Scientist: The binder covers a patch of helices, strands and loops on uracil phosphoribosyltransferase from Thermoprotei, where hydrophobic side chains lie among charged ones.

The target is MPLFVLSKPITLHFLTQLRSKNTDQITFRKTLVRLGRIIGYEILNMLDYNIIEVETPLGVKAKGVYIYDLENIVIISILRAATPLVEGLLKALPTARLGVIAASRKETQVNLGYPKEMEVEIFYNKIPEINIKDNVIIADPMIATASTMLKALNIIKDKKPKRIFIVSIIISEYGLKRILESYPDVNIITVSIDPELDNRGYILPGLGDAGDRAFG

The starting minibinder is MTEIEYLKKLHEKYKDSDDDHNIKFHSQGFIDSDGNDVYVFAFFDKEDKALMVIIDNGKLFKLDGDKWIQIQ

Structure prediction before any mutation:
């Protein structure tokens, strides 16, 4: 199942906080951290595990589970807005290795308003070694046209990881379709799929600019 | 102590803190595929605007628009 929409009351409560224009910057960042932790736990449920036994203080054995894939996780943070979201993911996935990608829109986007294939340029790329045992999580709280995510996926796919997860808070219907058309095998985890993009490529209803809301 | 050494110590001191980072700064540290340490910081001024700073292979950069400007 490649698409996971986390629509439980707790995730929708936090999404509402992120959407509200009245939510201050500190609360906005903390809410992203909380959602990152929740999403990290959901990802743990998707990883490979063993059945094991453990002994309790009462001297009897109980059947349990060990998620051995947790030893092979790489998180890629799409700067800037993913920083608090990734902080939350690391609370759920504390042994994960970390990488960073930053991209900017090319100047032509200012003149187009709502370009079908928004052009982006990656100006910073620092990632750890990735191999066939690794589960890679690419985190970006807002996926509008998916142009940045598609470039990140192109980089990560060439490393041939075990699995790729995309983590967002809001993804547009347009961006979702673009990703699935190019990378049908990736796992997409989000809280909301929003129906529209505006003339500047912003998600509607969205939450504004997540980078500006978290960092000014 | 150099500014880079100070920032690395700051990261190590607070990397496991749950709540304090949102008031003062966020930081993340990792090792790239070449074995180099990378640290990313967001420092907040009194108007809560962030200065993004990266330490990469012993060099210090700040984010200005879509460019990393080397400052050390």
């Amino acid at each position: 199942m490649p698409l996971f929409v986390l629509s439980k009351p707790i995730t929708l409560h936090f999404l509402t906080q992120l959407r509200s224009k009245n939510t201050d910057q500190i609360t906005f960042r903390k809410t992203l951290v909380r959602l990152g932790r929740i999403i990290g736990y959901e990802i743990l449920n998707m990883l490979d595990y063993n059945i094991i036994e453990v002994e309790t203080p009462l001297g009897v054995k109980a059947k349990g589970v060990y998620i051995y894939d947790l030893e092979n996780i790489v998180i890629i943070s799409i700067l800037r807005a993913a920083t608090p979201l990734v902080e939350g993911l690391l609370k759920a996935l504390p042994t994960a290795r970390l990488g960073v990608i930053a991209a900017s829109r090319k100047e032509t986007q200012v003149n187009l308003g709502y370009p079908k294939e928004m052009e982006v340029e990656i100006f910073y790329n620092k990632i750890p070694e990735i191999n066939i045992k690794d589960n890679v999580i690419i985190a970006d709280p807002m996926i509008a046209t998916a142009s940045t995510m598609l470039k990140a996926l192109n980089i990560i796919k060439d490393k041939k990881p075990k699995r790729i997860f995309i983590v967002s808070i809001i993804i547009s219907e347009y961006g979702l379709k673009r990703i699935l058309e190019s990378y049908p095998d990736v796992n997409i985890i989000t809280v909301s799929i929003d129906p529209e993009l505006d003339n500047r490529g912003y998600i509607l209803p969205g939450l504004g600019d997540a980078g500006d809301r978290a960092f000014g | 102590m150099t500014e880079i050494e100070y920032l690395k110590k700051l990261h190590e001191k607070y990397k496991d803190s749950d709540d304090d980072h949102n008031i003062k700064f966020h930081s993340q540290g990792f090792i790239d595929s070449d074995g180099n340490d990378v640290y990313v910081f967001a420092f907040f001024d009194k108007e809560d605007k962030a200065l993004m700073v990266i330490i990469d292979n012993g060099k210090l950069f700040k984010l200005d628009g879509d460019k990393w400007i080397q400052i050390q």

Colleague: Every structure and binding verdict here is computed, not measured.

Scientist: What does F30T+A42I+K49Y in the binder do?

Colleague: Predicted affinity holds steady, so the start remains the current lead. T30 trades phenylalanine's broad packing for contact with target L98, including a backbone hydrogen bond. I42 adds target T83, perhaps compensating, while position 49 stays peripheral.

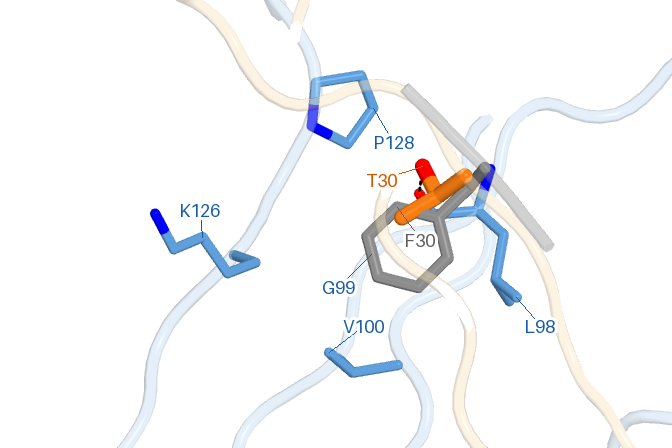
F30T near target L98, V100 and K126, with the old side chain gray, the new orange and target residues blue. In every panel, a dashed line is a polar contact in that particular model; the text counts only contacts that most of the models share.

Scientist: And N22E+H26W+Q28L?

Colleague: Predicted binding is about the same, and the start stays. Position 22 loses its backbone hydrogen bond to target R29, but W26 still bonds to target E87 and L28 still touches target L98.

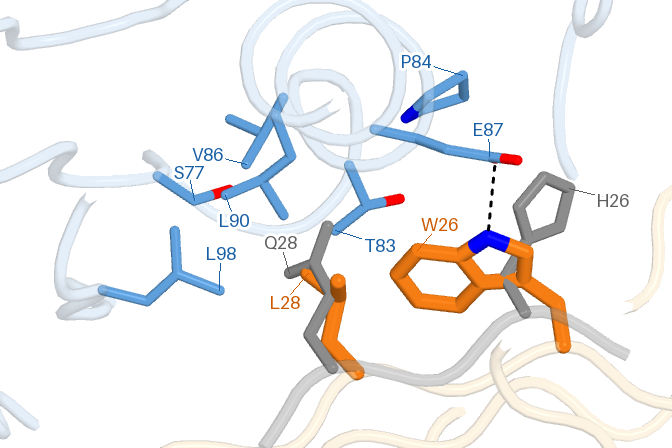
Q28L+H26W beside target T83, E87 and L98.

Scientist: What about K49T+D56M+K67H?

Colleague: It is predicted to bind worse. No reliable pose emerges, but methionine cannot replace D56's salt bridge to target K126, a plausible cost since the other two positions hardly touch the target.

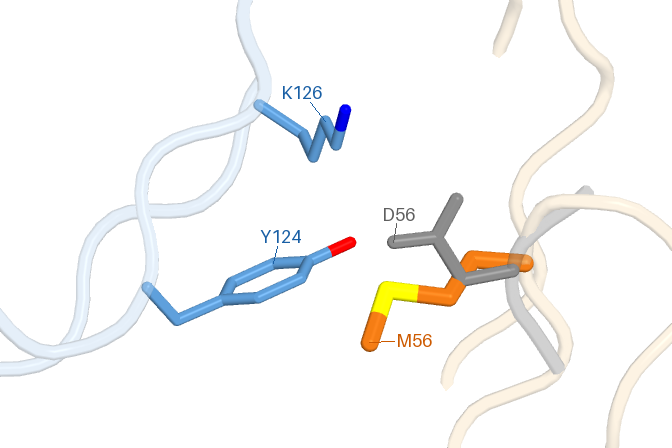
D56M beside target Y124 and K126.

Scientist: How does Q28A+S33D fare?

Colleague: Predicted affinity decreases, and the pose is uncertain. Alanine lacks the amide that bonds to target T83's backbone, and D33 may repel target E129.

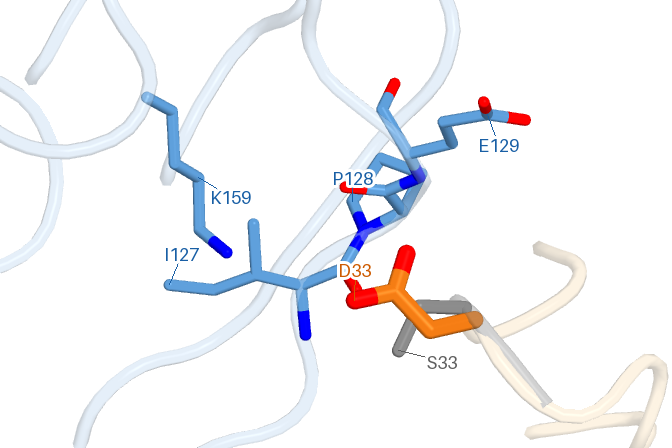
S33D near target I127, P128 and E129.

Scientist: And N22Q+V40M+D56R?

Colleague: That is predicted to destabilize the complex. Without a dependable pose, I can only infer that R56 repels target K126, or that M40 crowds target L79 where valine fits.

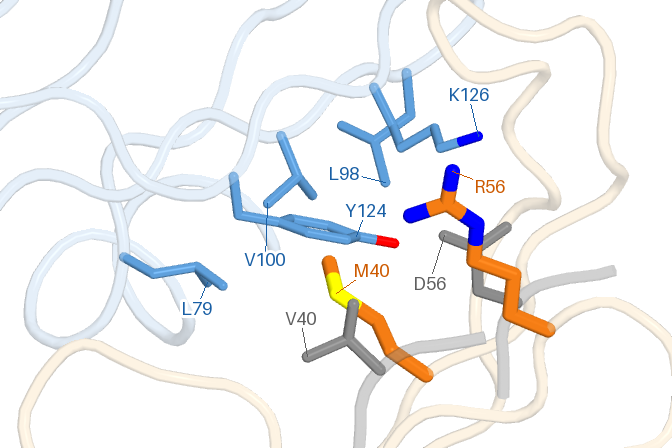
V40M+D56R laid onto the earlier pose, near target L79 and K126.

Scientist: What happens with H21R+D56E+W68L?

Colleague: Predicted affinity increases, making this the current lead. Previously peripheral, position 21 gains a backbone hydrogen bond to target K30, and neighboring binder D20 pairs with target R34. E56 preserves aspartate's contacts, while L68 keeps only target Y124 of tryptophan's three partners. The loop's gains may outweigh that loss.

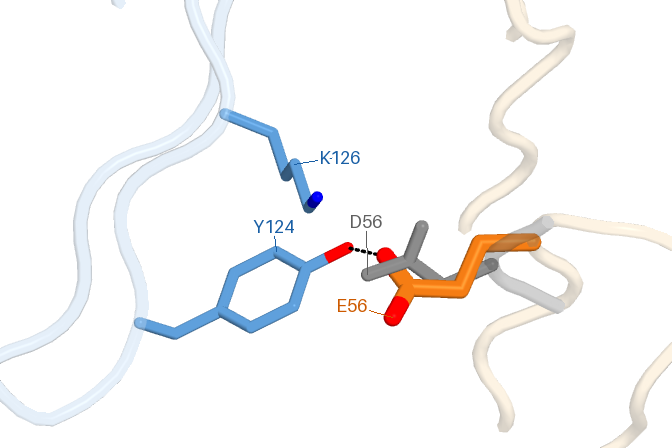
D56E beside target Y124 and K126.

Scientist: From there, S33R+I54P?

Colleague: It is predicted to bind far worse, with no trustworthy pose. Proline lacks a backbone NH and probably disrupts the strand holding I54 against target Y124. S33's fit against target P128 may suffer too.

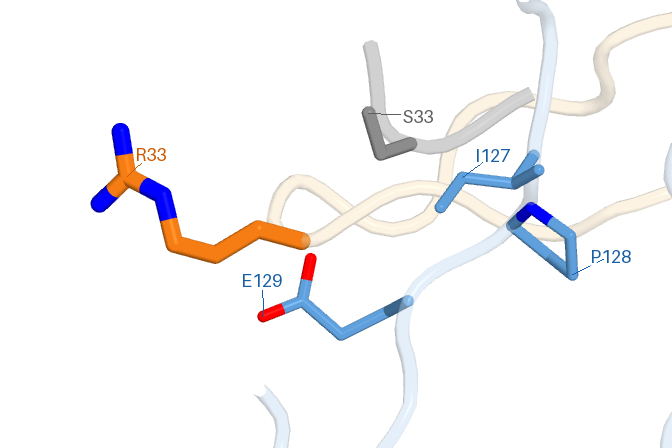
S33R laid onto the earlier pose, near target I127, P128 and E129.

Scientist: And I23S+Q28Y?

Colleague: The pair is predicted to weaken binding. Y28 packs more widely and bonds to target S77, but gives up the hydrogen bond to target T83's backbone. S23 shifts from target K30 to I26, and binder D20 loses its salt bridge. Extra packing apparently cannot compensate.

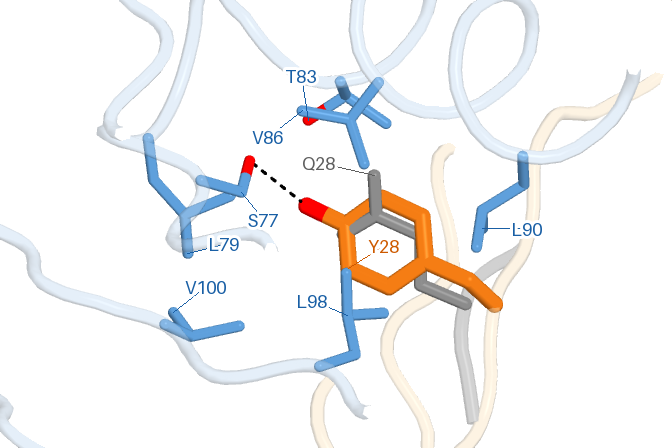
Q28Y among target S77, T83, V86 and L98.

Scientist: What about D20S+G29W+D66M?

Colleague: Predicted affinity falls. S20 forfeits the salt bridge to target R34, M66 cannot keep the hydrogen bond to target S104, and W29 finds no lasting partner.

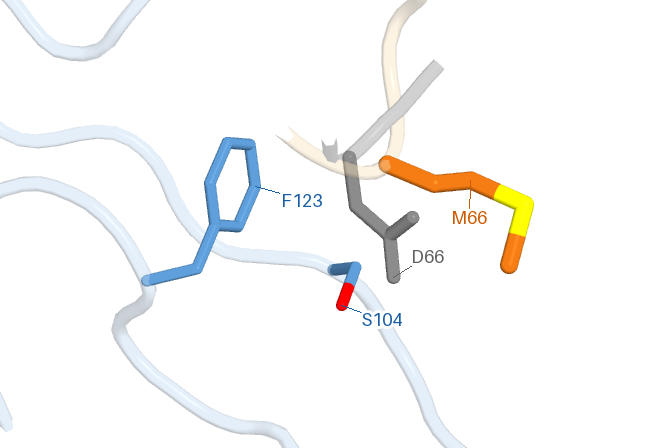
D66M beside target S104 and F123.

Scientist: And S33D+M52Y?

Colleague: This design is predicted to bind worse. Y52 adds target L79, T83 and F215 to methionine's contact with target R80, but D33 puts a negative charge beside target E129, the likelier liability.

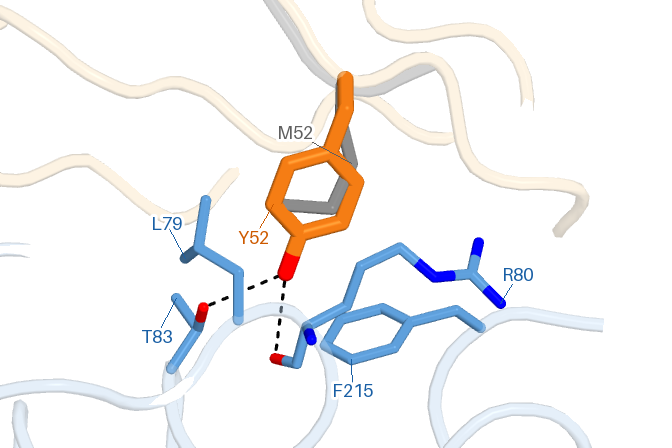
M52Y among target L79, R80, T83 and F215.

Scientist: How about D20Y+D66N?

Colleague: It is predicted to destabilize the complex. Y20 lets go of target K30 and R34, binder D18 loses its bridges to target R37 and K91, and N66 only grazes target S104 and F123. Lost charge pairing probably matters.

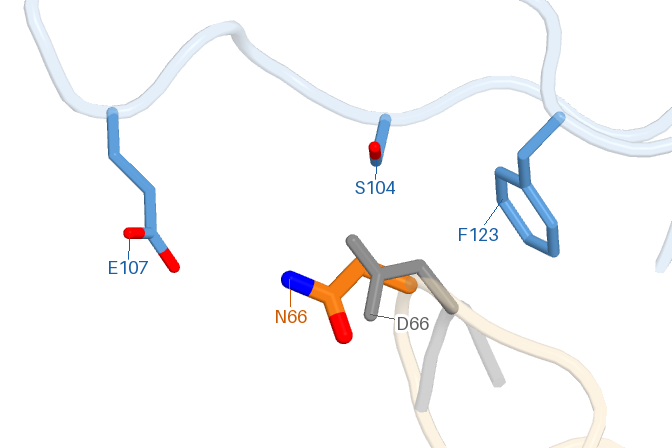
D66N near target S104 and F123.

Scientist: What does H26F+D32Y+K49L do?

Colleague: Predicted affinity drops sharply, leaving the pose unresolved. The substitutions remove groups that hydrogen-bond to target R29, E87 and G216 and pair with target K126, so any of the three could contribute.

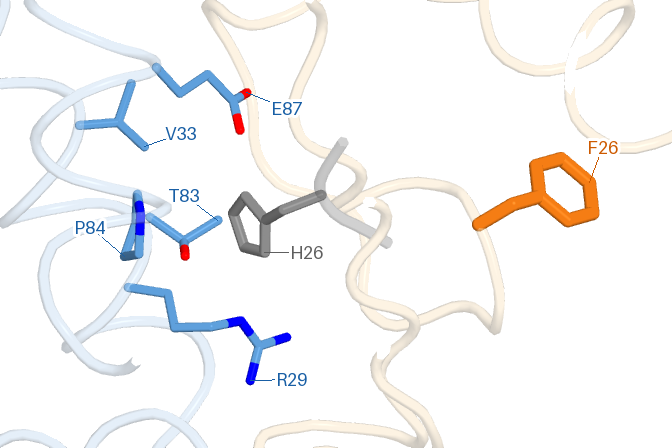
H26F laid onto the earlier pose, near target R29 and E87.

Scientist: And F44Q+D48S+D66R?

Colleague: Predicted binding is essentially unchanged, so the current lead stands. Q44 swaps aromatic packing for hydrogen bonds to target Q25 and R29, and S48 retains the backbone bond to target Q25. R66 touches target S104 but no longer bonds to it.

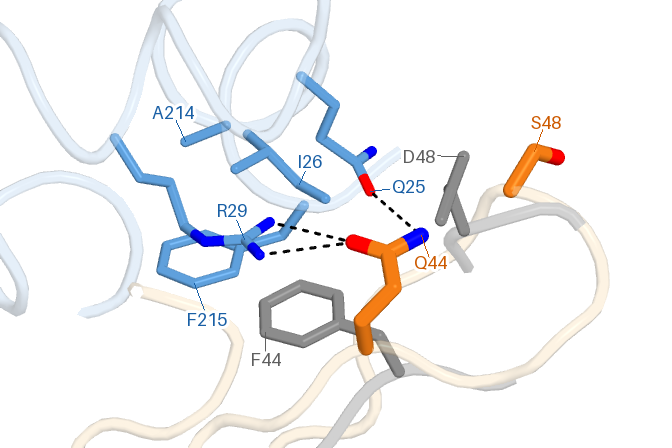
F44Q+D48S near target Q25, R29 and F215.

Scientist: What about R21D+E56D?

Colleague: This is predicted to strengthen binding and becomes the current lead. D21 replaces a backbone hydrogen bond with salt bridges to target K30 and R34, while binder D20 switches to target R37. Acids seem to suit this basic helix. The restored D56 also adds packing against target K126, so neither substitution earns sole credit.

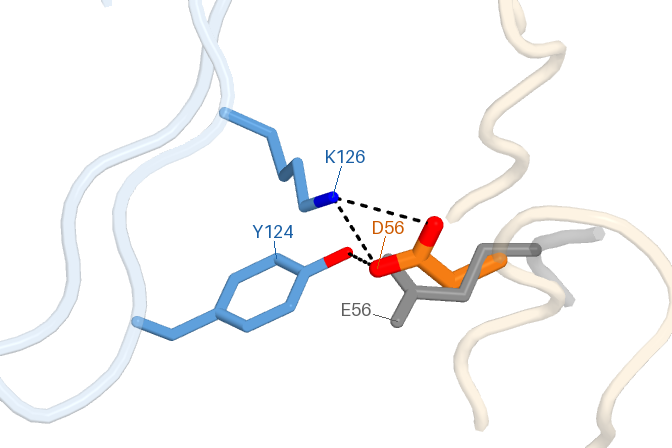
E56D beside target Y124 and K126.

Scientist: And Q28N+F30S+E47N?

Colleague: It is predicted to stabilize the complex and takes over as the current lead. The shorter N28 keeps the bond to target T83's backbone and adds packing against target T83, V86 and L90. S30 exchanges broad aromatic contact for a hydrogen bond to target L98's backbone. N47 loses target Q25 but removes a negative charge near target D24. Any of these might help.

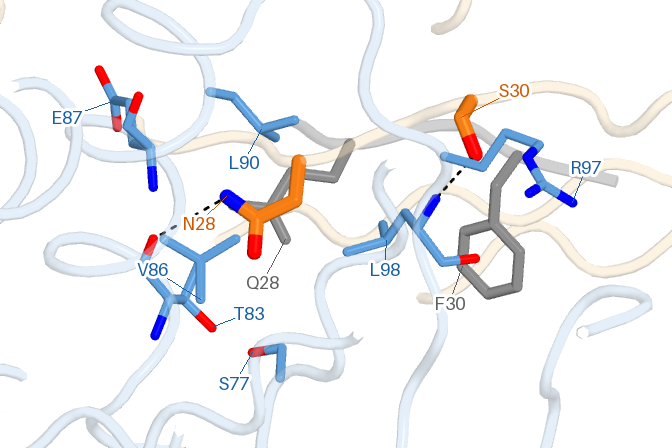
Q28N+F30S among target T83, V86, L90 and L98.

Scientist: How does S27Y+G29M+D66V fare?

Colleague: Predicted affinity decreases greatly. Positions 27 and 29 still hardly reach the target, and V66 shifts from target F123 to S104. Binder N28 loses its hydrogen bond, suggesting that bulky neighbors disturb its strand.

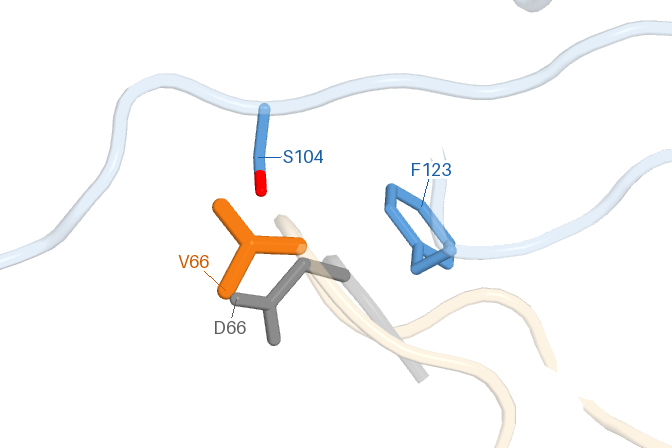
D66V beside target S104 and F123.

Scientist: And S30F+N36D+L63F?

Colleague: It is predicted to weaken binding severely. F30 regains broad packing, F63 adds target L79, and D36 stays marginal. However, the hydrogen bonds from binder positions 28 and 30 to the target backbone both vanish, a possible cause.

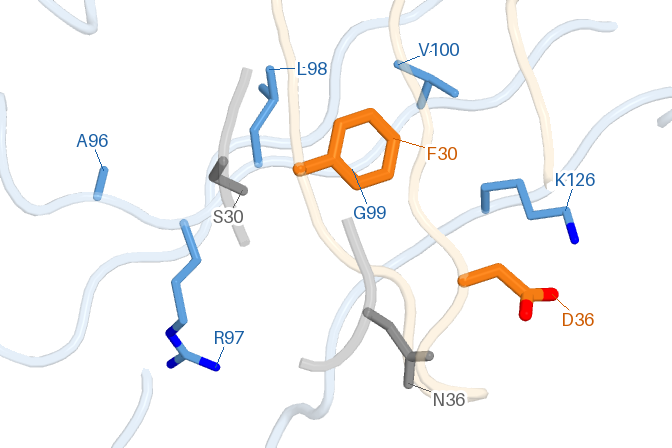
S30F+N36D near target L98, V100 and K126.

Scientist: What about S30F+A50P+N57G?

Colleague: That design is predicted to bind much worse. F30 again sacrifices the bond to target L98, and P50 loses alanine's backbone pairing with target F215. G57 gives up only a faint contact, so the other two look more responsible.

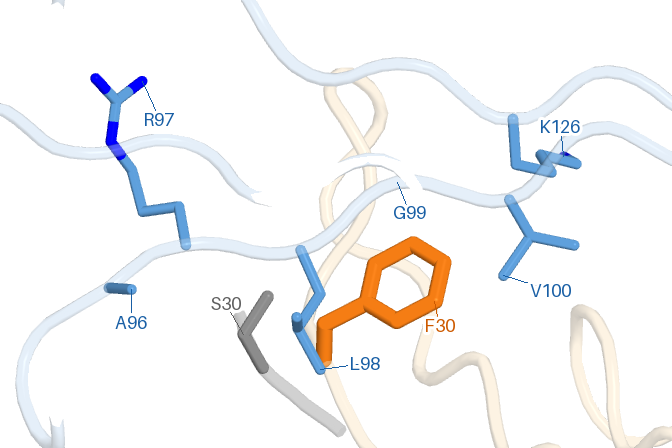
S30F near target R97, L98 and V100.

Scientist: Which design is best overall?

Colleague: The one carrying H21D+Q28N+F30S+E47N+W68L, which is predicted to bind far better than the start.

Its sequence is MTEIEYLKKLHEKYKDSDDDDNIKFHSNGSIDSDGNDVYVFAFFDKNDKALMVIIDNGKLFKLDGDKLIQIQ

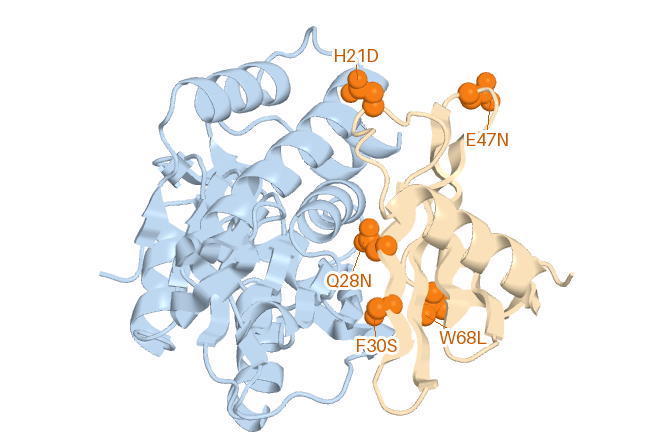
The final complex, with the target pale blue, the binder pale orange and side chains differing from the start as orange spheres.

Scientist: So what does this target want from a binder?

Colleague: Substitutions come in groups, so individual preferences are inferences. The predictions favor compact polar residues on the binder's first strand: H26 bonding to target R29 and E87, and N28 and S30 bonding to the target backbone. They also favor acids at binder positions 20 and 21, facing the basic helix, and at 56, where aspartate or glutamate engages target Y124 and K126.

Hydrophobic binder residues V40, A42, M52, I54, L63 and L68 cover target L79, F123, Y124 and F215, while binder A50 pairs its backbone with target F215. Binder position 44 appears to tolerate either phenylalanine or glutamine.

The predictions disfavor designs with proline in these strands, aspartate at binder position 33 beside target E129, or added bulk around binder N28 that costs hydrogen bonds, even when it buys more packing.